# A nanobody against a Streptosporangiales anti-sigma factor antagonist

An aspartate near the end of a target helix marks this site, offering its carboxylate where the nanobody's CDR1 and CDR3 loops meet. The target is an anti-sigma factor antagonist from Streptosporangiales. All structures and binding effects described here are computed, and none has been measured.

Target sequence: MIPAFDVQRWNNGPCVIVRAAGELDMAVAPRLRAEVDRALETPGHPCLVMDLTEVPFCDSVGLGILVGALTRIRDTHGRLILVVGPGMITHLLTITNLNRHFETCGSLREALDAAA

Starting nanobody: QVQLVETGGGLVQAGGSLRLSCAASGRTISDYYMAWFRQAPGTEREFVALITDGGSTEYADSVKGRFVISRDNDKNMAYLQMNSLKSEDTAIYYCGAGLFYLKDGANLNFAVAYWGQGTQVTVSS

Structure prediction before any mutation:
Amino acid sequence: MIPAFDVQRWNNGPCVIVRAAGELDMAVAPRLRAEVDRALETPGHPCLVMDLTEVPFCDSVGLGILVGALTRIRDTHGRLILVVGPGMITHLLTITNLNRHFETCGSLREALDAAA
Amino acid sequence: QVQLVETGGGLVQAGGSLRLSCAASGRTISDYYMAWFRQAPGTEREFVALITDGGSTEYADSVKGRFVISRDNDKNMAYLQMNSLKSEDTAIYYCGAGLFYLKDGANLNFAVAYWGQGTQVTVSS
């Protein structure tokens, strides 16, 4: 059984938003990676916002997607904002010492305000 | 953005050798790890070898002792020397580059930021 997983992508001002919901594991990772790749290729939107507040489980596969996106954003001098709450993703970032590399917000509204 | 182009693939007899090259452009790769992956028909892309920016290397068990990864930062190149080739080495070989390497539990192919288009290696028996 494949767990329910949803990913949406849309534009808002200078940002492209990628929002995921559900458990992020190897079975669904290609779907998220494809949407992130599309977002990074979108002209005229230098900010990527990844809203992960509805992702209750994430493993090293999910973390891989985040660091791949970070590398490409850094290389284009763009901006990446993660929308995360307390939970697995924040924990993974902390124990891997990657949290210092990511700009994070607690809500999508905060992220969009920060990017304006 | 980094563009990666693999060369050096081809047809070789079992027991033979090939050297793959990965030419990078757009940015210098001196700060990046470089990696090789391969994919045979009907399979998932699998890790082959990695070299860090500091020169440390890692290899899949299936290629240890036969393959050697190297890099030349002055030429913006990475290489894979493949010796003692076997028919199971037949695959499309992809060069990858990234800044963050997650050793334990990570599916490295999702962490790779930039991929080449691949070069075919065919080992005939």

Numbering runs sequentially along each chain and follows no antibody scheme. The aspartate is target D75, and it meets binder R27 and Y32 from CDR1 and Y114 from CDR3. Other CDR3 residues lie along the helical stretch from target V61 to R72, with binder F110 reaching across to target A29, P30 and R33. Each step mutates the baseline, meaning the best design so far.

## Step 1: N107F

Binder N107, in CDR3, rests against target V61. N107F leaves the nanobody a far stronger predicted binder and becomes the baseline.

The ring lies across target S60, L63, G64 and V67, while binder L102 loses touch with target L63. A glycine leaves a hollow in a helix surface, and phenylalanine probably covers this one and its nonpolar rim better than a short amide can.

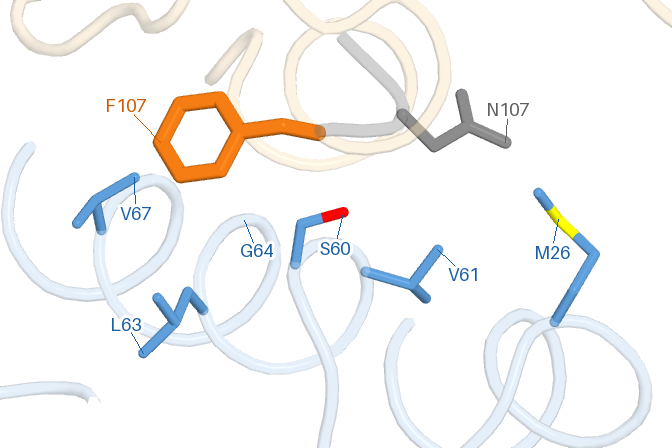
N107F, with the old side chain in gray, the new one in orange and target residues, including S60, L63, G64 and V67, in blue. The close-ups each come from a single predicted structure, whose polar contacts are dashed; the text follows the consensus of the predictions, so the two can differ.

## Step 2: Y114D

Binder Y114 leans on target R72 and hydrogen-bonds to D75. If the nanobody takes on Y114D, its engagement is expected to be severely impaired, so the baseline stands.

No reliable bound arrangement emerges. Aspartate presumably gives up the ring's packing and also brings a negative charge close to target D75.

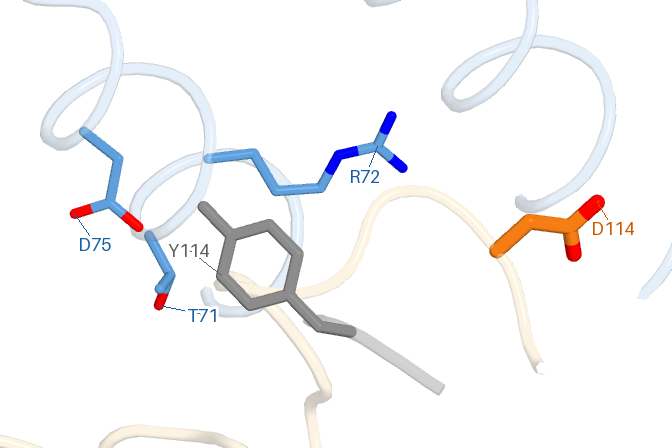
Y114D laid onto the baseline pose, beside target T71, R72 and D75.

## Step 3: A106G, F107R and A111V

In CDR3, A106 grazes target M26, S60 and V61, F107 covers the patch around target G64, and A111 sits directly against that glycine. This variant is predicted to bind far more weakly than the baseline, and it is dropped.

The complex cannot be modelled with confidence. A looser backbone, the missing ring or crowding at the glycine could each contribute, and this step cannot separate them.

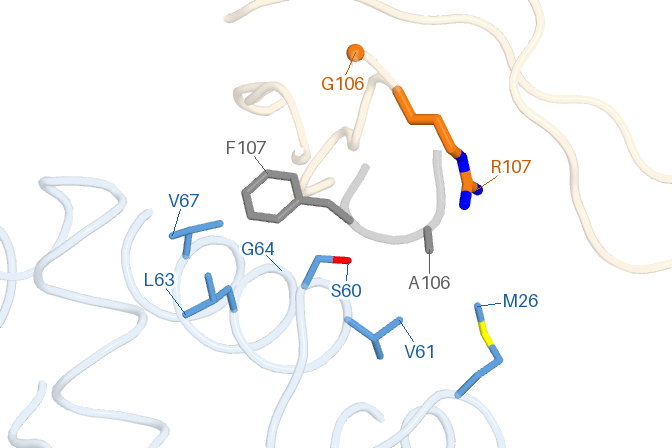
F107R and A106G laid onto the baseline pose, near target M26, S60, V61 and G64.

## Step 4: A111S

The methyl group of binder A111 faces target G64. A111S is predicted to leave a much weaker binder, and alanine stays.

The variant finds no convincing position on the target. Serine adds only a hydroxyl, which suggests that this space is too tight, or too poor in hydrogen-bond partners, to accept one.

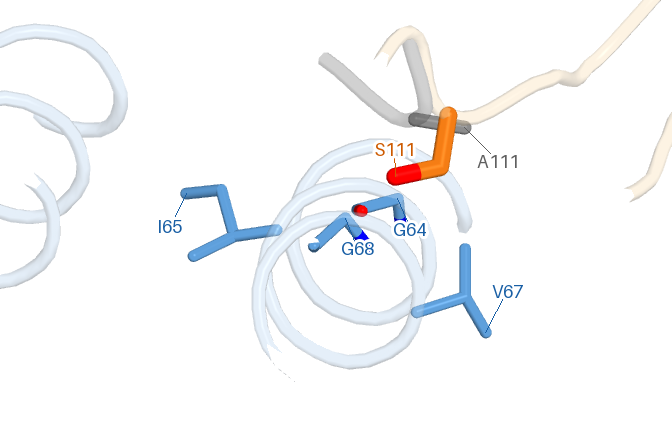
A111S laid onto the baseline pose, with target G64, I65, V67 and G68.

## Step 5: L99R

Binder L99, early in CDR3, touches target T71. With L99R, the modelled engagement is enhanced, and the mutation joins N107F in the baseline.

Arginine keeps the T71 contact and adds a salt bridge to target D75. Its aliphatic stem seems to do the leucine's job while its charged tip reaches the carboxylate.

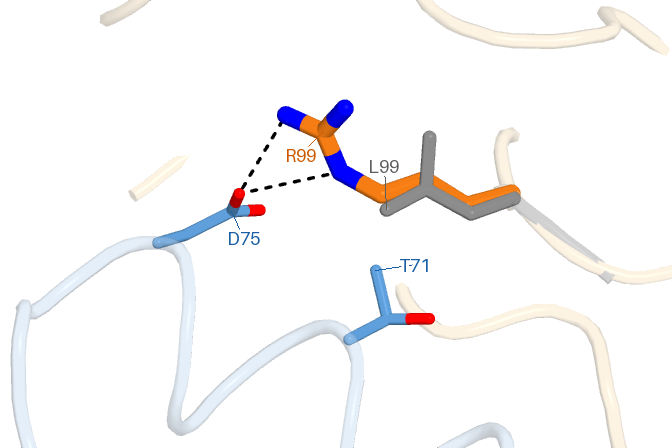
L99R beside target T71 and D75.

## Step 6: F110W

Binder F110 nestles between target M26, A29, P30 and R33 on one side and V61, G64 and I65 on the other, with its backbone hydrogen-bonded to R33. The F110W variant is expected to bind about as well as the baseline and is not adopted.

Tryptophan keeps most of this packing but loses target M26, and the backbone bonds from binder positions 110 and 112 to R33 disappear. Elsewhere, binder L102 gains target T96 and binder F107 gains target L98. These changes may simply cancel.

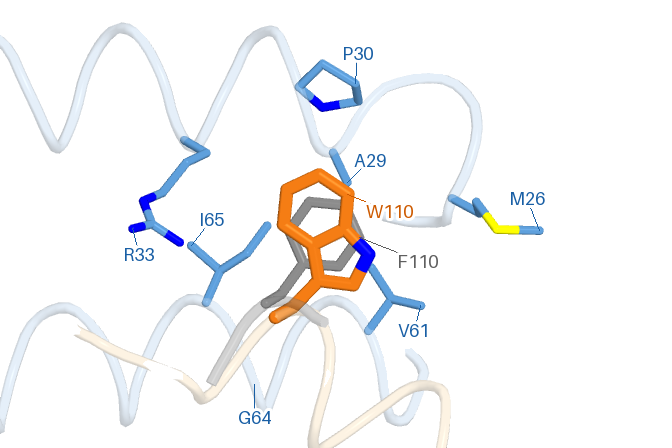
F110W among target M26, A29, P30, R33, V61 and I65.

## Step 7: G54D

Binder G54, in CDR2, makes no lasting contact with the target. G54D leaves a roughly equal binder in the prediction, so the baseline is unchanged.

The aspartate finds no partner either, and probably just faces solvent.

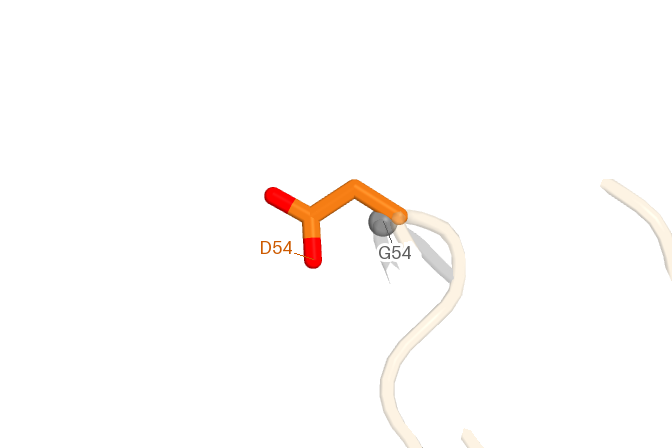
G54D, with no target residue near enough to draw.

## Step 8: Y114S

Serine now replaces binder Y114, the tyrosine that spans target R72 and D75. If the nanobody takes on Y114S, its engagement is predicted to be greatly impaired, and tyrosine is retained.

No dependable pose is found. Since neutral serine fares badly too, charge repulsion is unlikely to be the whole story for Y114D. Both mutations remove the ring and the reach it gives the hydroxyl.

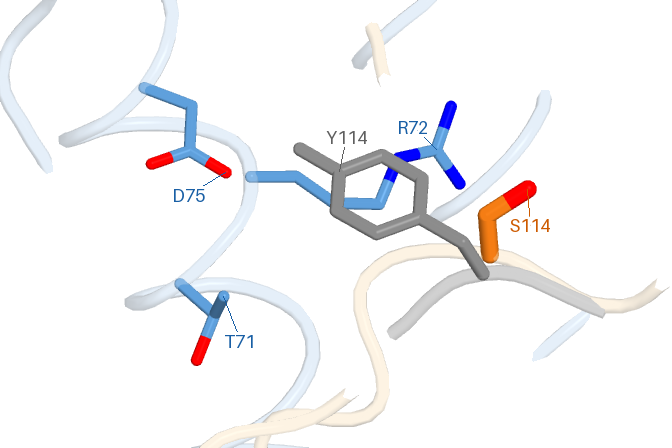
Y114S laid onto the baseline pose, beside target T71, R72 and D75.

## Step 9: F107I

Binder F107 lies over target S60, L63, G64 and V67. The F107I variant is predicted to show far weaker binding than the baseline, and it is set aside.

Isoleucine reaches only target S60 and V61. Binder F100 also loses target H101, binder F110 loses target G64, and binder D104 gives up a hydrogen bond to target S60. Hydrophobicity alone appears insufficient, as a short, branched side chain cannot spread like a flat ring.

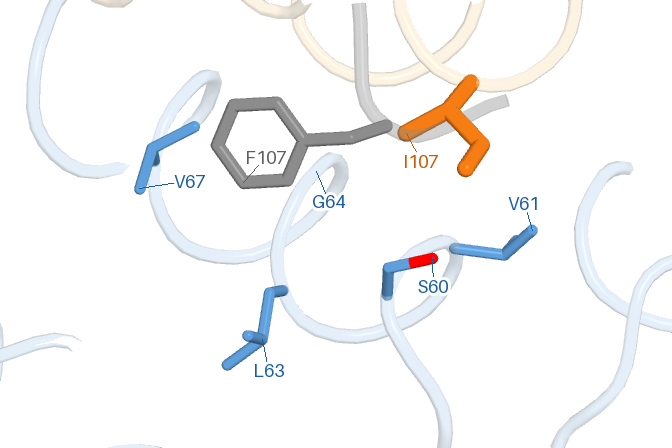
F107I with target S60, V61, L63, G64 and V67.

## Step 10: F107R

Arginine replaces the same binder ring over target G64, this time with no accompanying mutations. F107R leaves a weaker predicted binder, so phenylalanine stays.

The arginine turns to target M26 and V61, and binder F110 stops packing against target R33. Like asparagine and isoleucine, it leaves the L63, G64 and V67 patch without a contact from this position, which probably explains the loss.

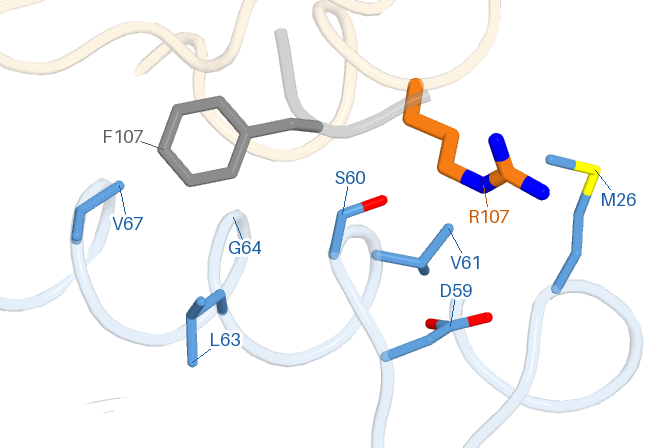
F107R with target M26, S60, V61, L63, G64 and V67.

## Step 11: D104E, N109Q and F110W

In CDR3, D104 hydrogen-bonds to target S60, N109 has no regular partner, and F110 fills the groove between target P30 and I65. With these mutations, the computed engagement is roughly preserved, and the baseline stands.

Glutamate keeps the S60 bond and adds packing there, while glutamine stays free. Tryptophan again loses target M26 and its own backbone bond to R33. The substitutions are conservative and appear to do much the same work as the originals.

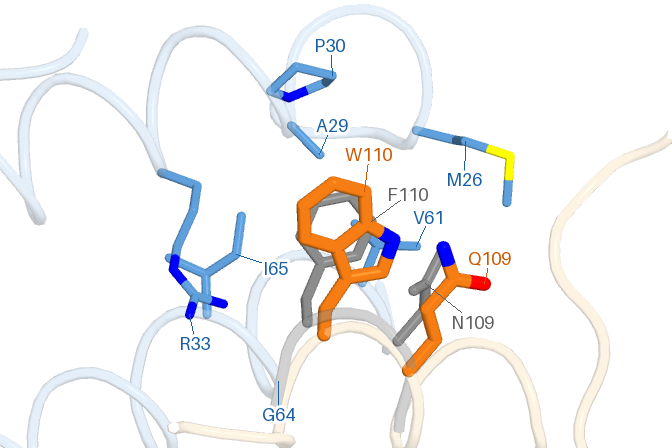
F110W and N109Q, with target M26, P30, R33, V61 and I65.

## Step 12: A113Y

Binder A113 tucks against target T71 and R72, and its backbone hydrogen-bonds to target R33. The A113Y variant is expected to bind far more weakly than the baseline and is discarded.

Its placement on the target is uncertain. Most likely a tyrosine ring cannot fit where the loop runs so close to the helix.

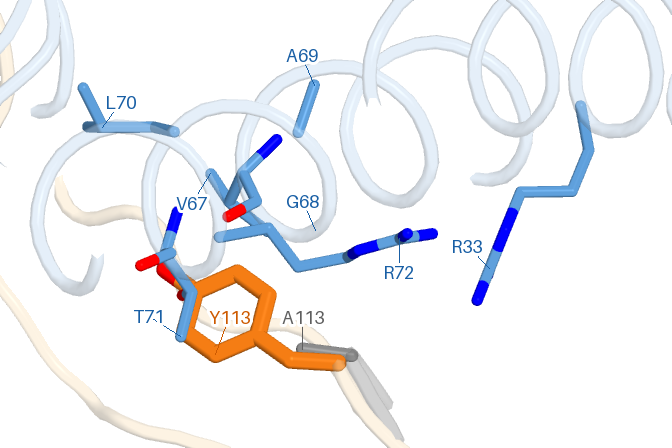
A113Y laid onto the baseline pose, near target R33, G68, T71 and R72.

## Step 13: L102A, N109Q and F110W

Binder L102 and N109, both in CDR3, have no persistent target contacts in the baseline, while F110 occupies the groove beside target R33. Together, L102A, N109Q and F110W leave a stronger predicted binder, and all are carried forward.

Neither A102 nor Q109 engages the target steadily, and W110 packs as it did in steps 6 and 11, so the contacts do not explain the gain. L102A is the new ingredient, but it has not been tested alone, and the credit belongs to the combination.

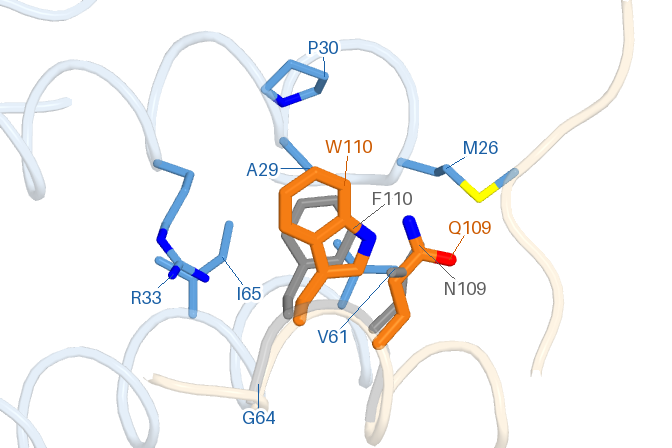
F110W and N109Q, with target A29, P30, R33, V61, G64 and I65.

## Step 14: A106V, A111T and Y114R

Binder A106 brushes target S60 and V61, binder A111 meets target G64, and binder Y114 holds target R72 and D75. If the nanobody takes on these mutations, its engagement is expected to be badly impaired, so none is kept.

No trustworthy complex results. Earlier single mutations make positions 111 and 114 the natural suspects, although A106V may contribute too.

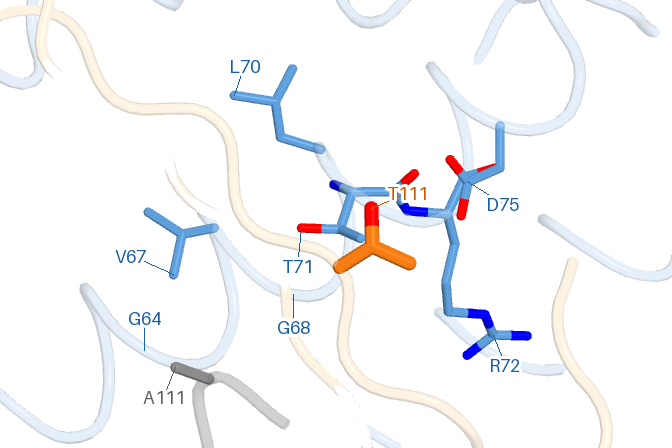
A111T laid onto the baseline pose, near target G64, V67, G68 and T71.

## Step 15: V112P

Binder V112, in CDR3, hydrogen-bonds to target R33 through its backbone. The V112P variant is predicted to show far weaker binding than the baseline, and valine remains.

The R33 bond survives, but binder A111 loses target G64 and binder F100 loses target L98. Proline restricts the backbone and may distort the loop enough to lift these residues away.

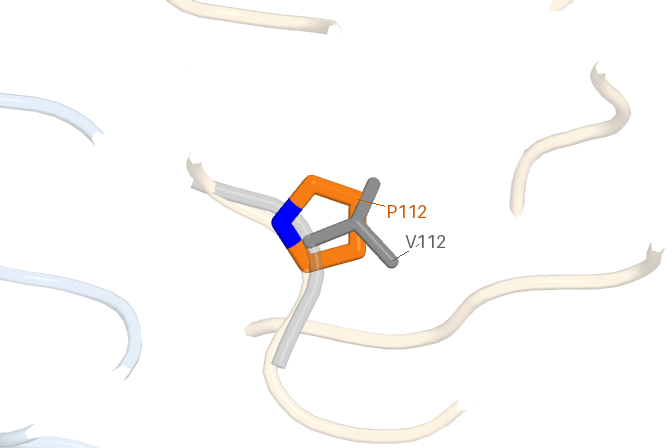
Close-up of V112P, with no target residue drawn.

## The resulting design

The best design is the one from step 13, carrying L99R, L102A, N107F, N109Q and F110W. It is predicted to bind far better than the starting nanobody, and its interface is modelled with confidence.

Final sequence: QVQLVETGGGLVQAGGSLRLSCAASGRTISDYYMAWFRQAPGTEREFVALITDGGSTEYADSVKGRFVISRDNDKNMAYLQMNSLKSEDTAIYYCGAGRFYAKDGAFLQWAVAYWGQGTQVTVSS

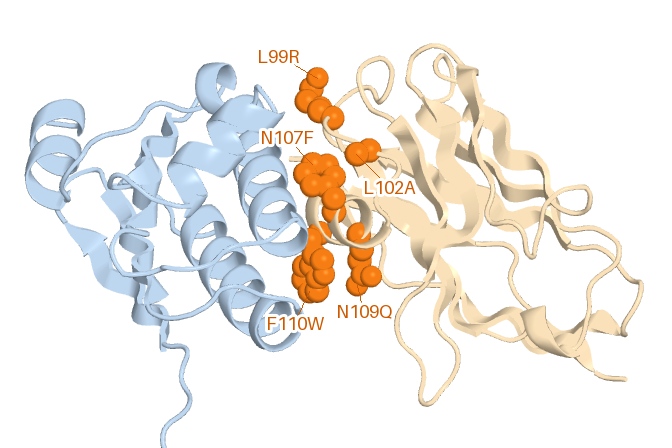
The final complex, with the target in pale blue, the binder in pale orange and side chains that differ from the start as orange spheres.

## What this target wants from a binder

The predictions favor a CDR3 that lays aromatic rings along the target's helical face. Binder position 107 prefers phenylalanine lying across target L63, G64 and V67, and position 110 accepts phenylalanine or tryptophan in the neighbouring groove. Binder F100, never varied here, covers target V67, L70, L98 and H101.

Around target D75, they favor hydrogen-bond donors and positive charge, supplied by binder R27, Y32, R99 and Y114. Further along, the binder backbone at 112 and 113 holds target R33, and either aspartate or glutamate at 104 can reach target S60.

Where the loop hugs the helix, the predictions favor alanine at binder 111 and 113. They argue against even a small polar addition at 111, a bulky ring at 113, proline at 112, and removing the aromatic ring from 107 or 114.